The target is a TonB-dependent receptor from Flavobacterium.

Target sequence: MLKKTFATILFLLLCNTICAQESQKITLKEFIEQVKEKNESIKKADSVNVMINDLLTENHDEYKIDPKNISRMEILVIEPEKNTSGVKPSIIISTIIK

Starting antibody Fv, with its heavy chain (HC) and light chain (LC) each numbered sequentially: VH: QVQLKQSDAELVKPGASVKISCKASGYNLTKTAVHWVKQKPEQGLDWIGYILMYVGFRKYNEKFKDKVTLTADKSSSTASMHLNSLTSEDSAVYFCKRRNDDPTYWGQGTTLTVSS VL: DILMTQSHKFMSTSVGDRVSITCKASQDIESLLAWYQQKPGRSPKVLIYSSNKRSTGVPDRFTGSGSGTDFTLTISNVQSEDLTDYFCQQYYSYTLTFGVGTKLELK

The two are predicted to dock like this:
Amino acid sequence: MLKKTFATILFLLLCNTICAQESQKITLKEFIEQVKEKNESIKKADSVNVMINDLLTENHDEYKIDPKNISRMEILVIEPEKNTSGVKPSIIISTIIK
Amino acid sequence: QVQLKQSDAELVKPGASVKISCKASGYNLTKTAVHWVKQKPEQGLDWIGYILMYVGFRKYNEKFKDKVTLTADKSSSTASMHLNSLTSEDSAVYFCKRRNDDPTYWGQGTTLTVSS
Amino acid sequence: DILMTQSHKFMSTSVGDRVSITCKASQDIESLLAWYQQKPGRSPKVLIYSSNKRSTGVPDRFTGSGSGTDFTLTISNVQSEDLTDYFCQQYYSYTLTFGVGTKLELK
Repeated sequence: MLKKTFATILFLLLCNTICAQESQKITLKEFIEQVKEKNESIKKADSVNVMINDLLTENHDEYKIDPKNISRMEILVIEPEKNTSGVKPSIIISTIIK
Repeated sequence: QVQLKQSDAELVKPGASVKISCKASGYNLTKTAVHWVKQKPEQGLDWIGYILMYVGFRKYNEKFKDKVTLTADKSSSTASMHLNSLTSEDSAVYFCKRRNDDPTYWGQGTTLTVSS
Repeated sequence: DILMTQSHKFMSTSVGDRVSITCKASQDIESLLAWYQQKPGRSPKVLIYSSNKRSTGVPDRFTGSGSGTDFTLTISNVQSEDLTDYFCQQYYSYTLTFGVGTKLELK
């Protein structure tokens, strides 16, 4: 039992290391999910907007980024204003890509 | 080619309000953060804030939060800065700009003179 | 706020010389720094972004270097049109801050 548990843990660690060394582009949808996994406070956000180099990018399923090129990321939580109909509470992931 | 065109210079009295506009020609500002910057003679540049008009997001420098309101008209791709309760300290050249990388665009500047 | 310090308000040089203008950030800003040139009565023009990348159309004599807190704009083979103001800007924070500038003058 101990040997099986150790091998499972080591396999997961090796997989993470190998996957992390292979730099390749991911979709913004995948990127948003990674950010949510690392930030418990935003896991339940209703909507997420992504800014790349001061530009709002909407094609989350199609637009791809290489995470190794991200220089900085900031997460903004926006509460809805009383009289802003049609605008929902949102998270803005603001990133600068080199 | 892209230009950011700002409204003309203003001469106003203390206590008045003014609106300074910024419109792109050849480009749509709705998906771009539009930053506003104040420059007084022989002084540095002060960042005022930005607006991202597509989502209605505004962020202000705390120094200007009670002085400035940023607005936008998506249909005309025009960002505007409203300054209230003007004093001589508000006399400056005001710029709109977009981005901090390549390409970076600055408006031509709008000179505001507050004089009694 | 992130303070951007340019220690020299004025620097004297001659046409053909090499000059270096420095900028220091009050905290680590990685490489998220731009250099601007501004002529009197004109809007700023970006020269360098990301610390060391030349903007399109900027002559090769302008180079940027540094990361973290210490940054340098170097102008090789100074031309007469280069005798104007230069300032840095950080964009590590979306609360942008600027150096007060360095005026490059004829010696």

All structures and binding effects described here are predicted by computation, not measured.

The first variant is LC Y91F, in CDR-L3, where the tyrosine only grazes target R72 and I96. Predicted binding is unchanged. The phenylalanine makes no lasting contact, so the hydroxyl appears to contribute little.

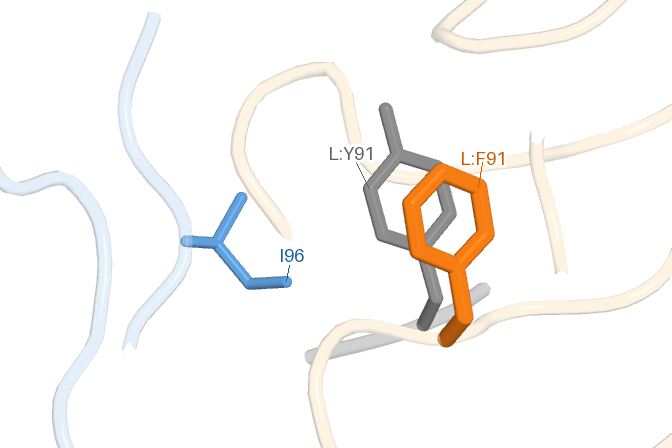
LC Y91F near target I96, with the old side chain gray, the new one orange and the target blue. In every panel, a dashed line is a polar contact in that particular model; a bond that most other predictions lack is treated as absent in the text.

HC N100S replaces a CDR-H3 asparagine that has no stable contact with the target. Predicted binding is reduced, and the variant cannot be placed reliably on the target. The contacts do not explain this loss.

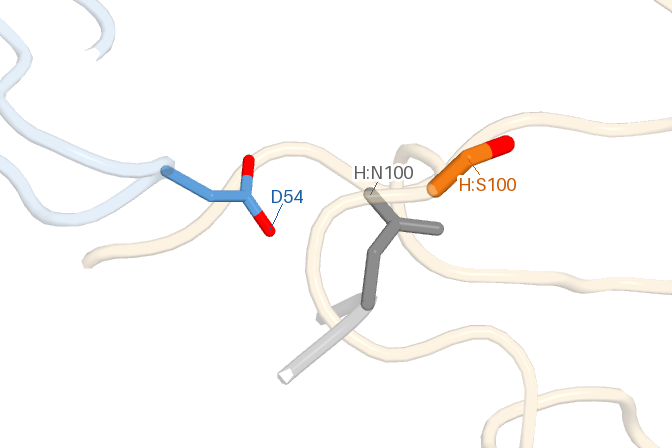
HC N100S, shown with target D54.

In CDR-H1, HC Y27E puts an acid in place of a tyrosine that brushes target L55. This leaves predicted binding unchanged. The glutamate finds no steady partner, suggesting that the light contact is dispensable.

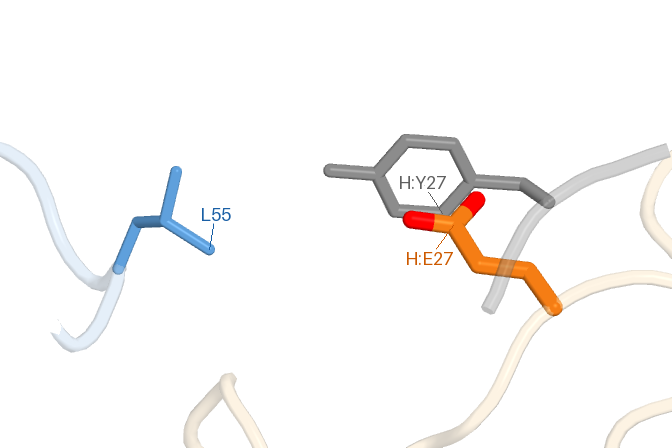
HC Y27E and target L55.

The next variant combines HC K31V/K59M with LC Y92Q. HC K31, in CDR-H1, pairs its backbone with that of target L56 and forms a salt bridge with target E58. HC K59, in CDR-H2, bridges to target E74, while LC Y92, in CDR-L3, lies against target R72 and makes a backbone hydrogen bond to it. Predicted binding is reduced, and no dependable pose emerges. Removing the positive partners of target acids is a plausible cause, but no single replacement can be blamed.

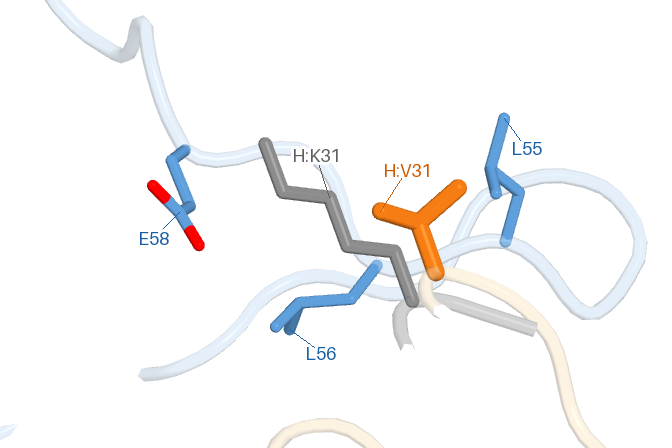
HC K31V laid onto the earlier design's pose, with target L55, L56 and E58.

LC S55Y/S93D changes a CDR-L2 serine with no lasting contact and a CDR-L3 serine that skims target R72. Predicted binding stays about the same. LC Y55 remains unengaged, while LC D93 forms a salt bridge with target R72 but also sits near target E74. Attraction and repulsion may cancel.

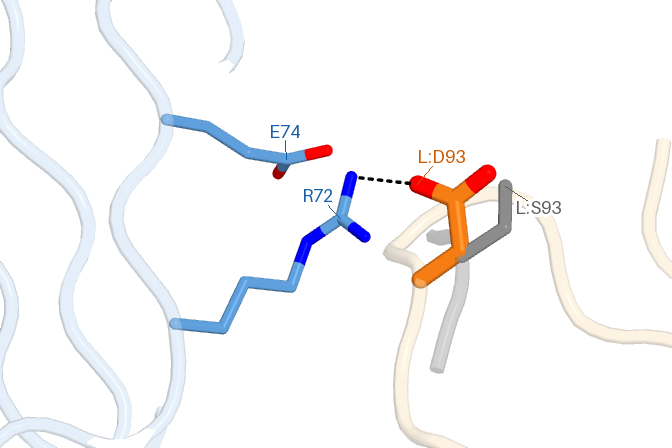
LC S93D with target R72 and E74, the old binder laid onto the new pose.

HC L52V shortens a CDR-H2 leucine that rests against target M51 and L56. Predicted binding is greatly improved. The valine keeps both partners, and nearby HC V55 now meets target L56 and I78, although HC Y54 loses target E58. The smaller side chain probably lets the loop settle more closely onto this hydrophobic patch. This becomes the best design so far.

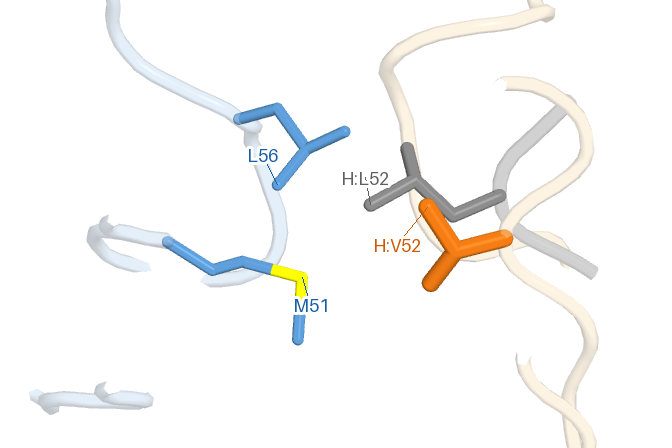
HC L52V beside target M51 and L56.

On that background, HC D102Y is paired with LC Y92F. The CDR-H3 aspartate has no steady target partner, and the tyrosine has its backbone hydrogen bond to target R72. Predicted binding is greatly reduced. The modelled complex is too uncertain to show new contacts, and this variant alone cannot separate the replacements.

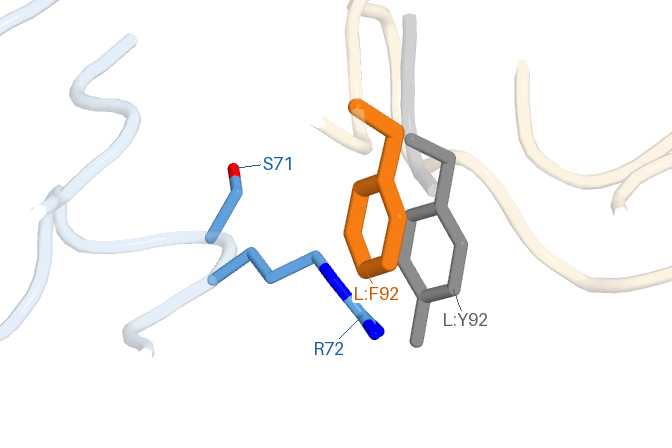
LC Y92F laid onto the earlier design's pose, with target S71 and R72.

Now LC Y92F is made alone, at the same contact with target R72. Predicted binding is unchanged, and the replacement is not kept. Phenylalanine preserves the backbone bond and leans on the arginine. This points to HC D102Y as the likely cause of the preceding loss, perhaps through the shape of CDR-H3.

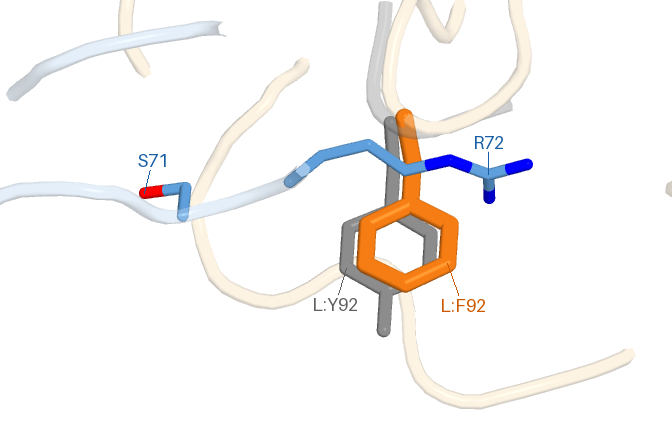
LC Y92F beside target S71 and R72.

HC V55T swaps a methyl for a hydroxyl in the CDR-H2 valine that touches target L56 and I78. The result is a large reduction in predicted binding. The pose shifts, the threonine meets target N49 and L56, and HC V52 and F57 lose target L56 and I92, respectively. A short polar side chain may disturb the hydrophobic packing without reaching a partner that compensates.

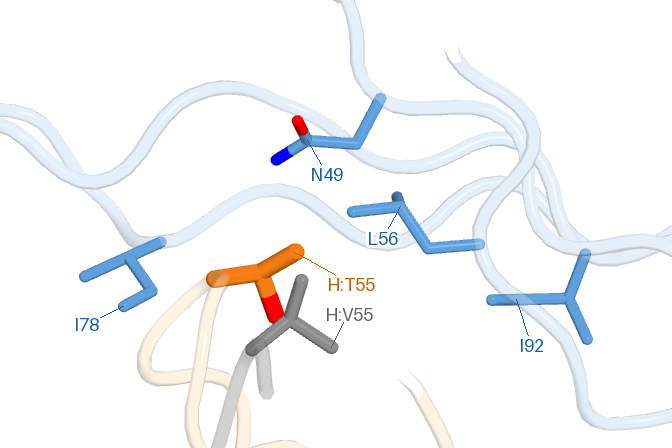
HC V55T among target N49, L56, I78 and I92.

HC Y54K comes together with LC Y92L/Y94R. Beforehand, HC Y54 in CDR-H2 rests on target L56, while in CDR-L3, LC Y92 bonds to target R72 and LC Y94 lies against target E74. Predicted binding is improved, and all three replacements are carried forward. HC K54 still touches target L56 and adds a salt bridge to E58, and LC L92 sits against target S71 and R72. LC R94 bridges to target D54, touches M51, and hydrogen-bonds to target S94 and the T95 backbone. Better matching of the target's acids is a likely reason, though the credit belongs to the set.

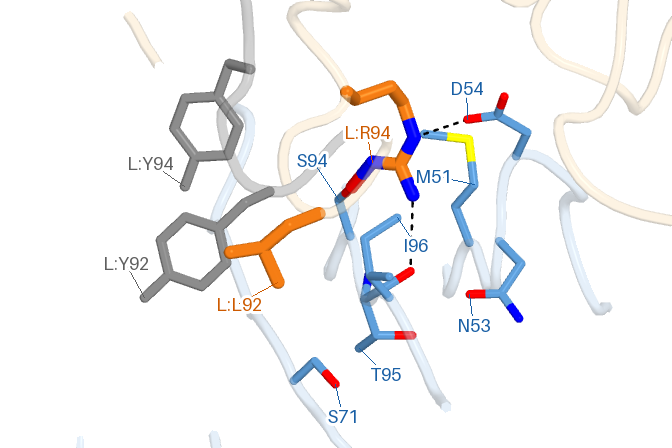
LC Y92L/Y94R with target residues including M51, D54, S71, S94 and T95.

HC Y50S/V55T/F57H makes CDR-H2 more polar. HC Y50 lightly contacts target M51 and L76, HC V55 touches target I78, and HC F57 covers target L76, I78 and I92. Predicted binding is sharply reduced. The histidine keeps the phenylalanine's partners and adds target S90, but the serine and threonine make little or no contact. The pose moves, and LC R94 loses its bridge to target D54. HC V55T, unfavorable alone, may account for part of this.

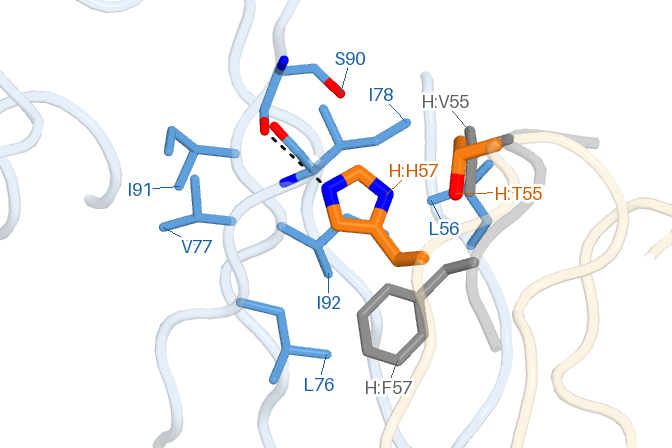
HC V55T/F57H with target residues including L56, L76, I78, S90 and I92.

LC L92Y/R94P replaces the leucine lying against target S71 and R72 and the arginine bonded to target D54, S94 and T95. Predicted binding is unchanged, so the best design so far stands. The restored tyrosine regains its backbone bond to target R72, and the proline nestles against target R72 and E74. The arginine's polar network thus seems replaceable, which suggests, without isolating it, that HC Y54K matters in the earlier gain.

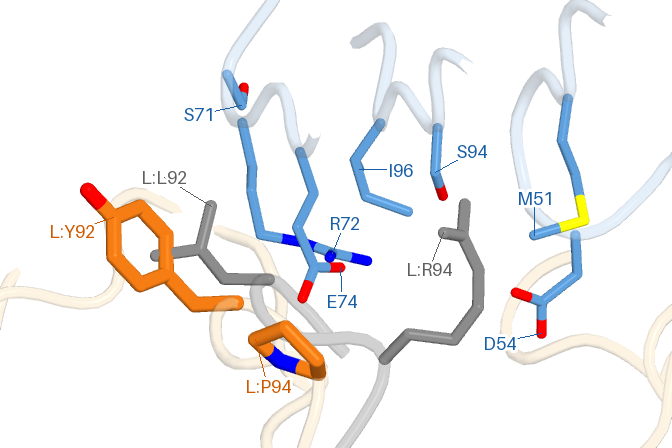
LC L92Y/R94P with target residues including D54, S71, R72, E74 and S94.

LC T95S trims a CDR-L3 threonine that makes no sustained contact. There is no real change in predicted binding. The serine is equally unengaged, as fits a position outside the contact surface.

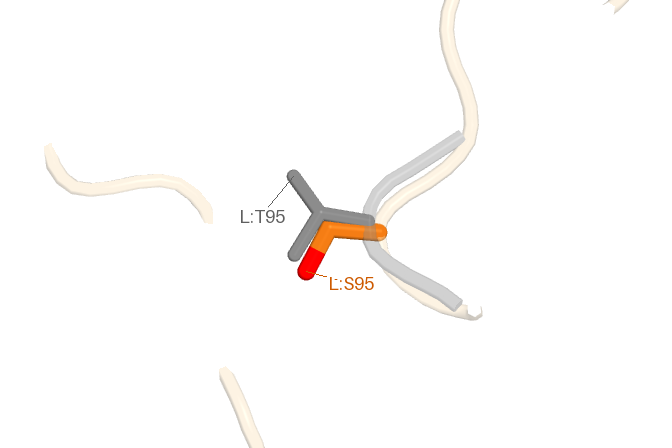
LC T95S, the old binder laid onto the new pose, with no target residue close enough to draw.

In CDR-L1, LC L32K replaces a leucine at the fringe of target S71 and I96. Predicted binding again holds level. The lysine lies along target I96 and hydrogen-bonds to the I97 backbone, but LC E30 loses packing with target S71, and LC R94 with target M51. These changes may offset each other.

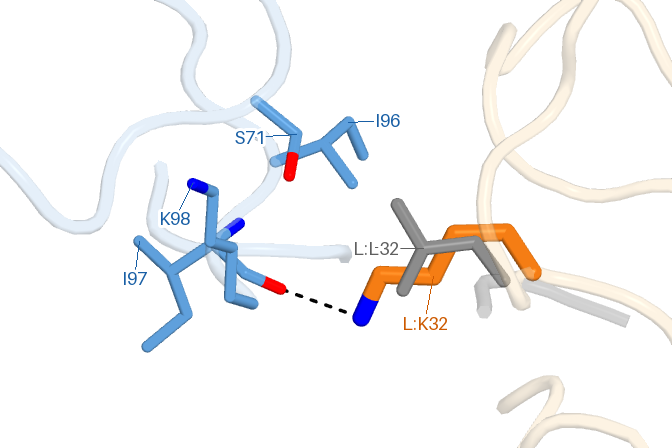
LC L32K near target S71, I96, I97 and K98.

HC V55K/F57I alters the CDR-H2 valine on target I78 and the phenylalanine on target L76, I78 and I92. Predicted binding is improved, making this the best design so far. In a shifted pose, HC K55 runs along target N49 and L56 and forms a salt bridge with E58, while HC I57 meets target N49 and M51. HC H35 gains packing with target D54, and HC K59 with target L76. Unlike threonine, lysine offers a long nonpolar stem and a charge that reaches the acid. That may explain the contrast, although the isoleucine's share is unknown.

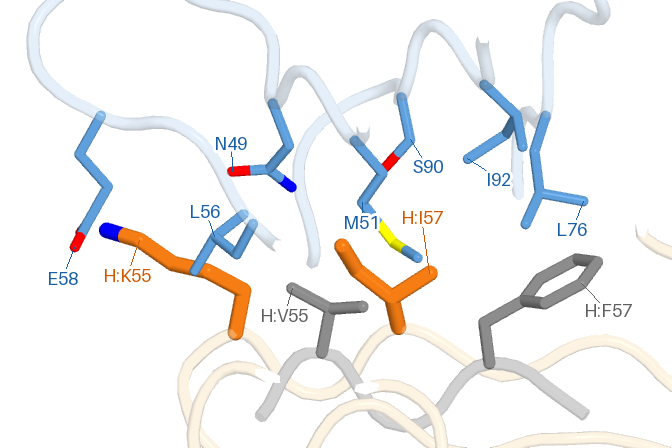
HC V55K/F57I with target residues including N49, M51, L56, E58, L76 and I92.

HC K31R keeps the charge of the CDR-H1 lysine that bonds to the target L56 backbone and bridges to target E58. Predicted binding is greatly reduced. The arginine retains the backbone pairing and touches target L55, but the pose shifts, and neither it nor HC K55 bridges to target E58. The shape of the charged group appears to matter here.

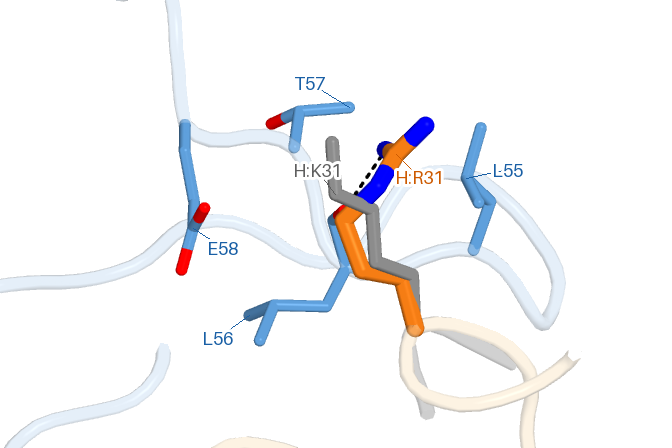
HC K31R with target L55, L56, T57 and E58, the old binder laid onto the new pose.

HC V52W/K54R is combined with LC S93R. In CDR-H2, HC V52 touches target M51, and HC K54 lies on target L56 and bridges to E58. In CDR-L3, LC S93 rests against target R72. This variant shows much reduced predicted binding. HC W52 contacts target M51 and L56, HC R54 keeps target L56 but loses the bridge, and LC R93 brings its positive charge close to target R72. Added bulk, the missing bridge and repulsion could each contribute.

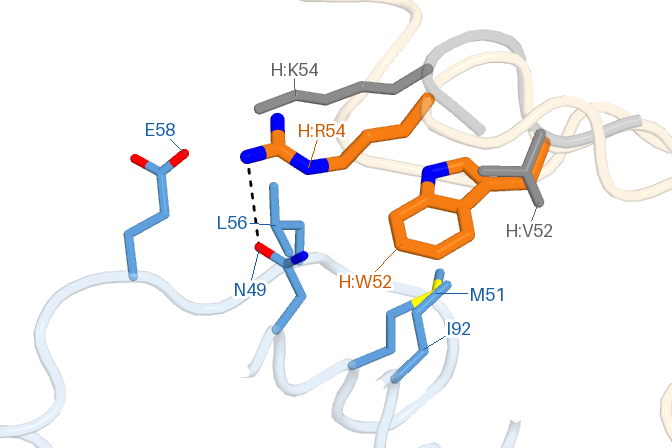
HC V52W/K54R with target N49, M51, L56, E58 and I92, the old binder laid onto the new pose.

The best design overall carries HC L52V/Y54K/V55K/F57I and LC Y92L/Y94R. Its predicted binding is greatly improved over the start, and its interface is modelled with confidence.

Final sequence: VH: QVQLKQSDAELVKPGASVKISCKASGYNLTKTAVHWVKQKPEQGLDWIGYIVMKKGIRKYNEKFKDKVTLTADKSSSTASMHLNSLTSEDSAVYFCKRRNDDPTYWGQGTTLTVSS VL: DILMTQSHKFMSTSVGDRVSITCKASQDIESLLAWYQQKPGRSPKVLIYSSNKRSTGVPDRFTGSGSGTDFTLTISNVQSEDLTDYFCQQYLSRTLTFGVGTKLELK

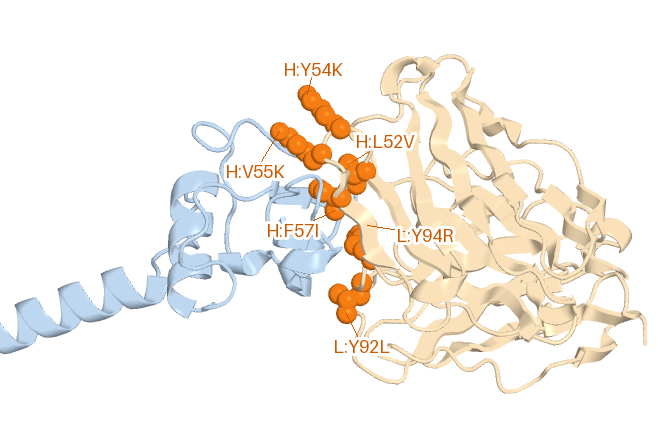
The whole final complex, with the target pale blue, the binder pale orange and side chains that differ from the start as orange spheres.

For this target, the predictions favor a CDR-H2 that combines compact hydrophobic packing with long, positive side chains. Valine at HC 52, against target M51, gives the only gain traced to a single replacement. Lysines at HC 54 and 55 lie over target L56 and join HC K31 around target E58, while HC I57 covers target N49 and M51, though these replacements are supported only in combinations. HC K31 and A33 pair with the target backbone, HC H35 engages target D54, and HC K59 complements target E74.

The light chain is more tolerant. Leucine or an aromatic residue serves at LC 92 beside target R72, and LC R94 pairs with target D54, although proline does about as well alongside LC Y92.

The predictions disfavor threonine at HC 55, arginine at HC 31, serine at HC 100 and probably tyrosine at HC 102, even though the original residues at the latter two positions lack steady target contacts. With less certainty, they also argue against bulk at HC 52, giving up salt bridges to target E58, and placing a positive charge beside target R72.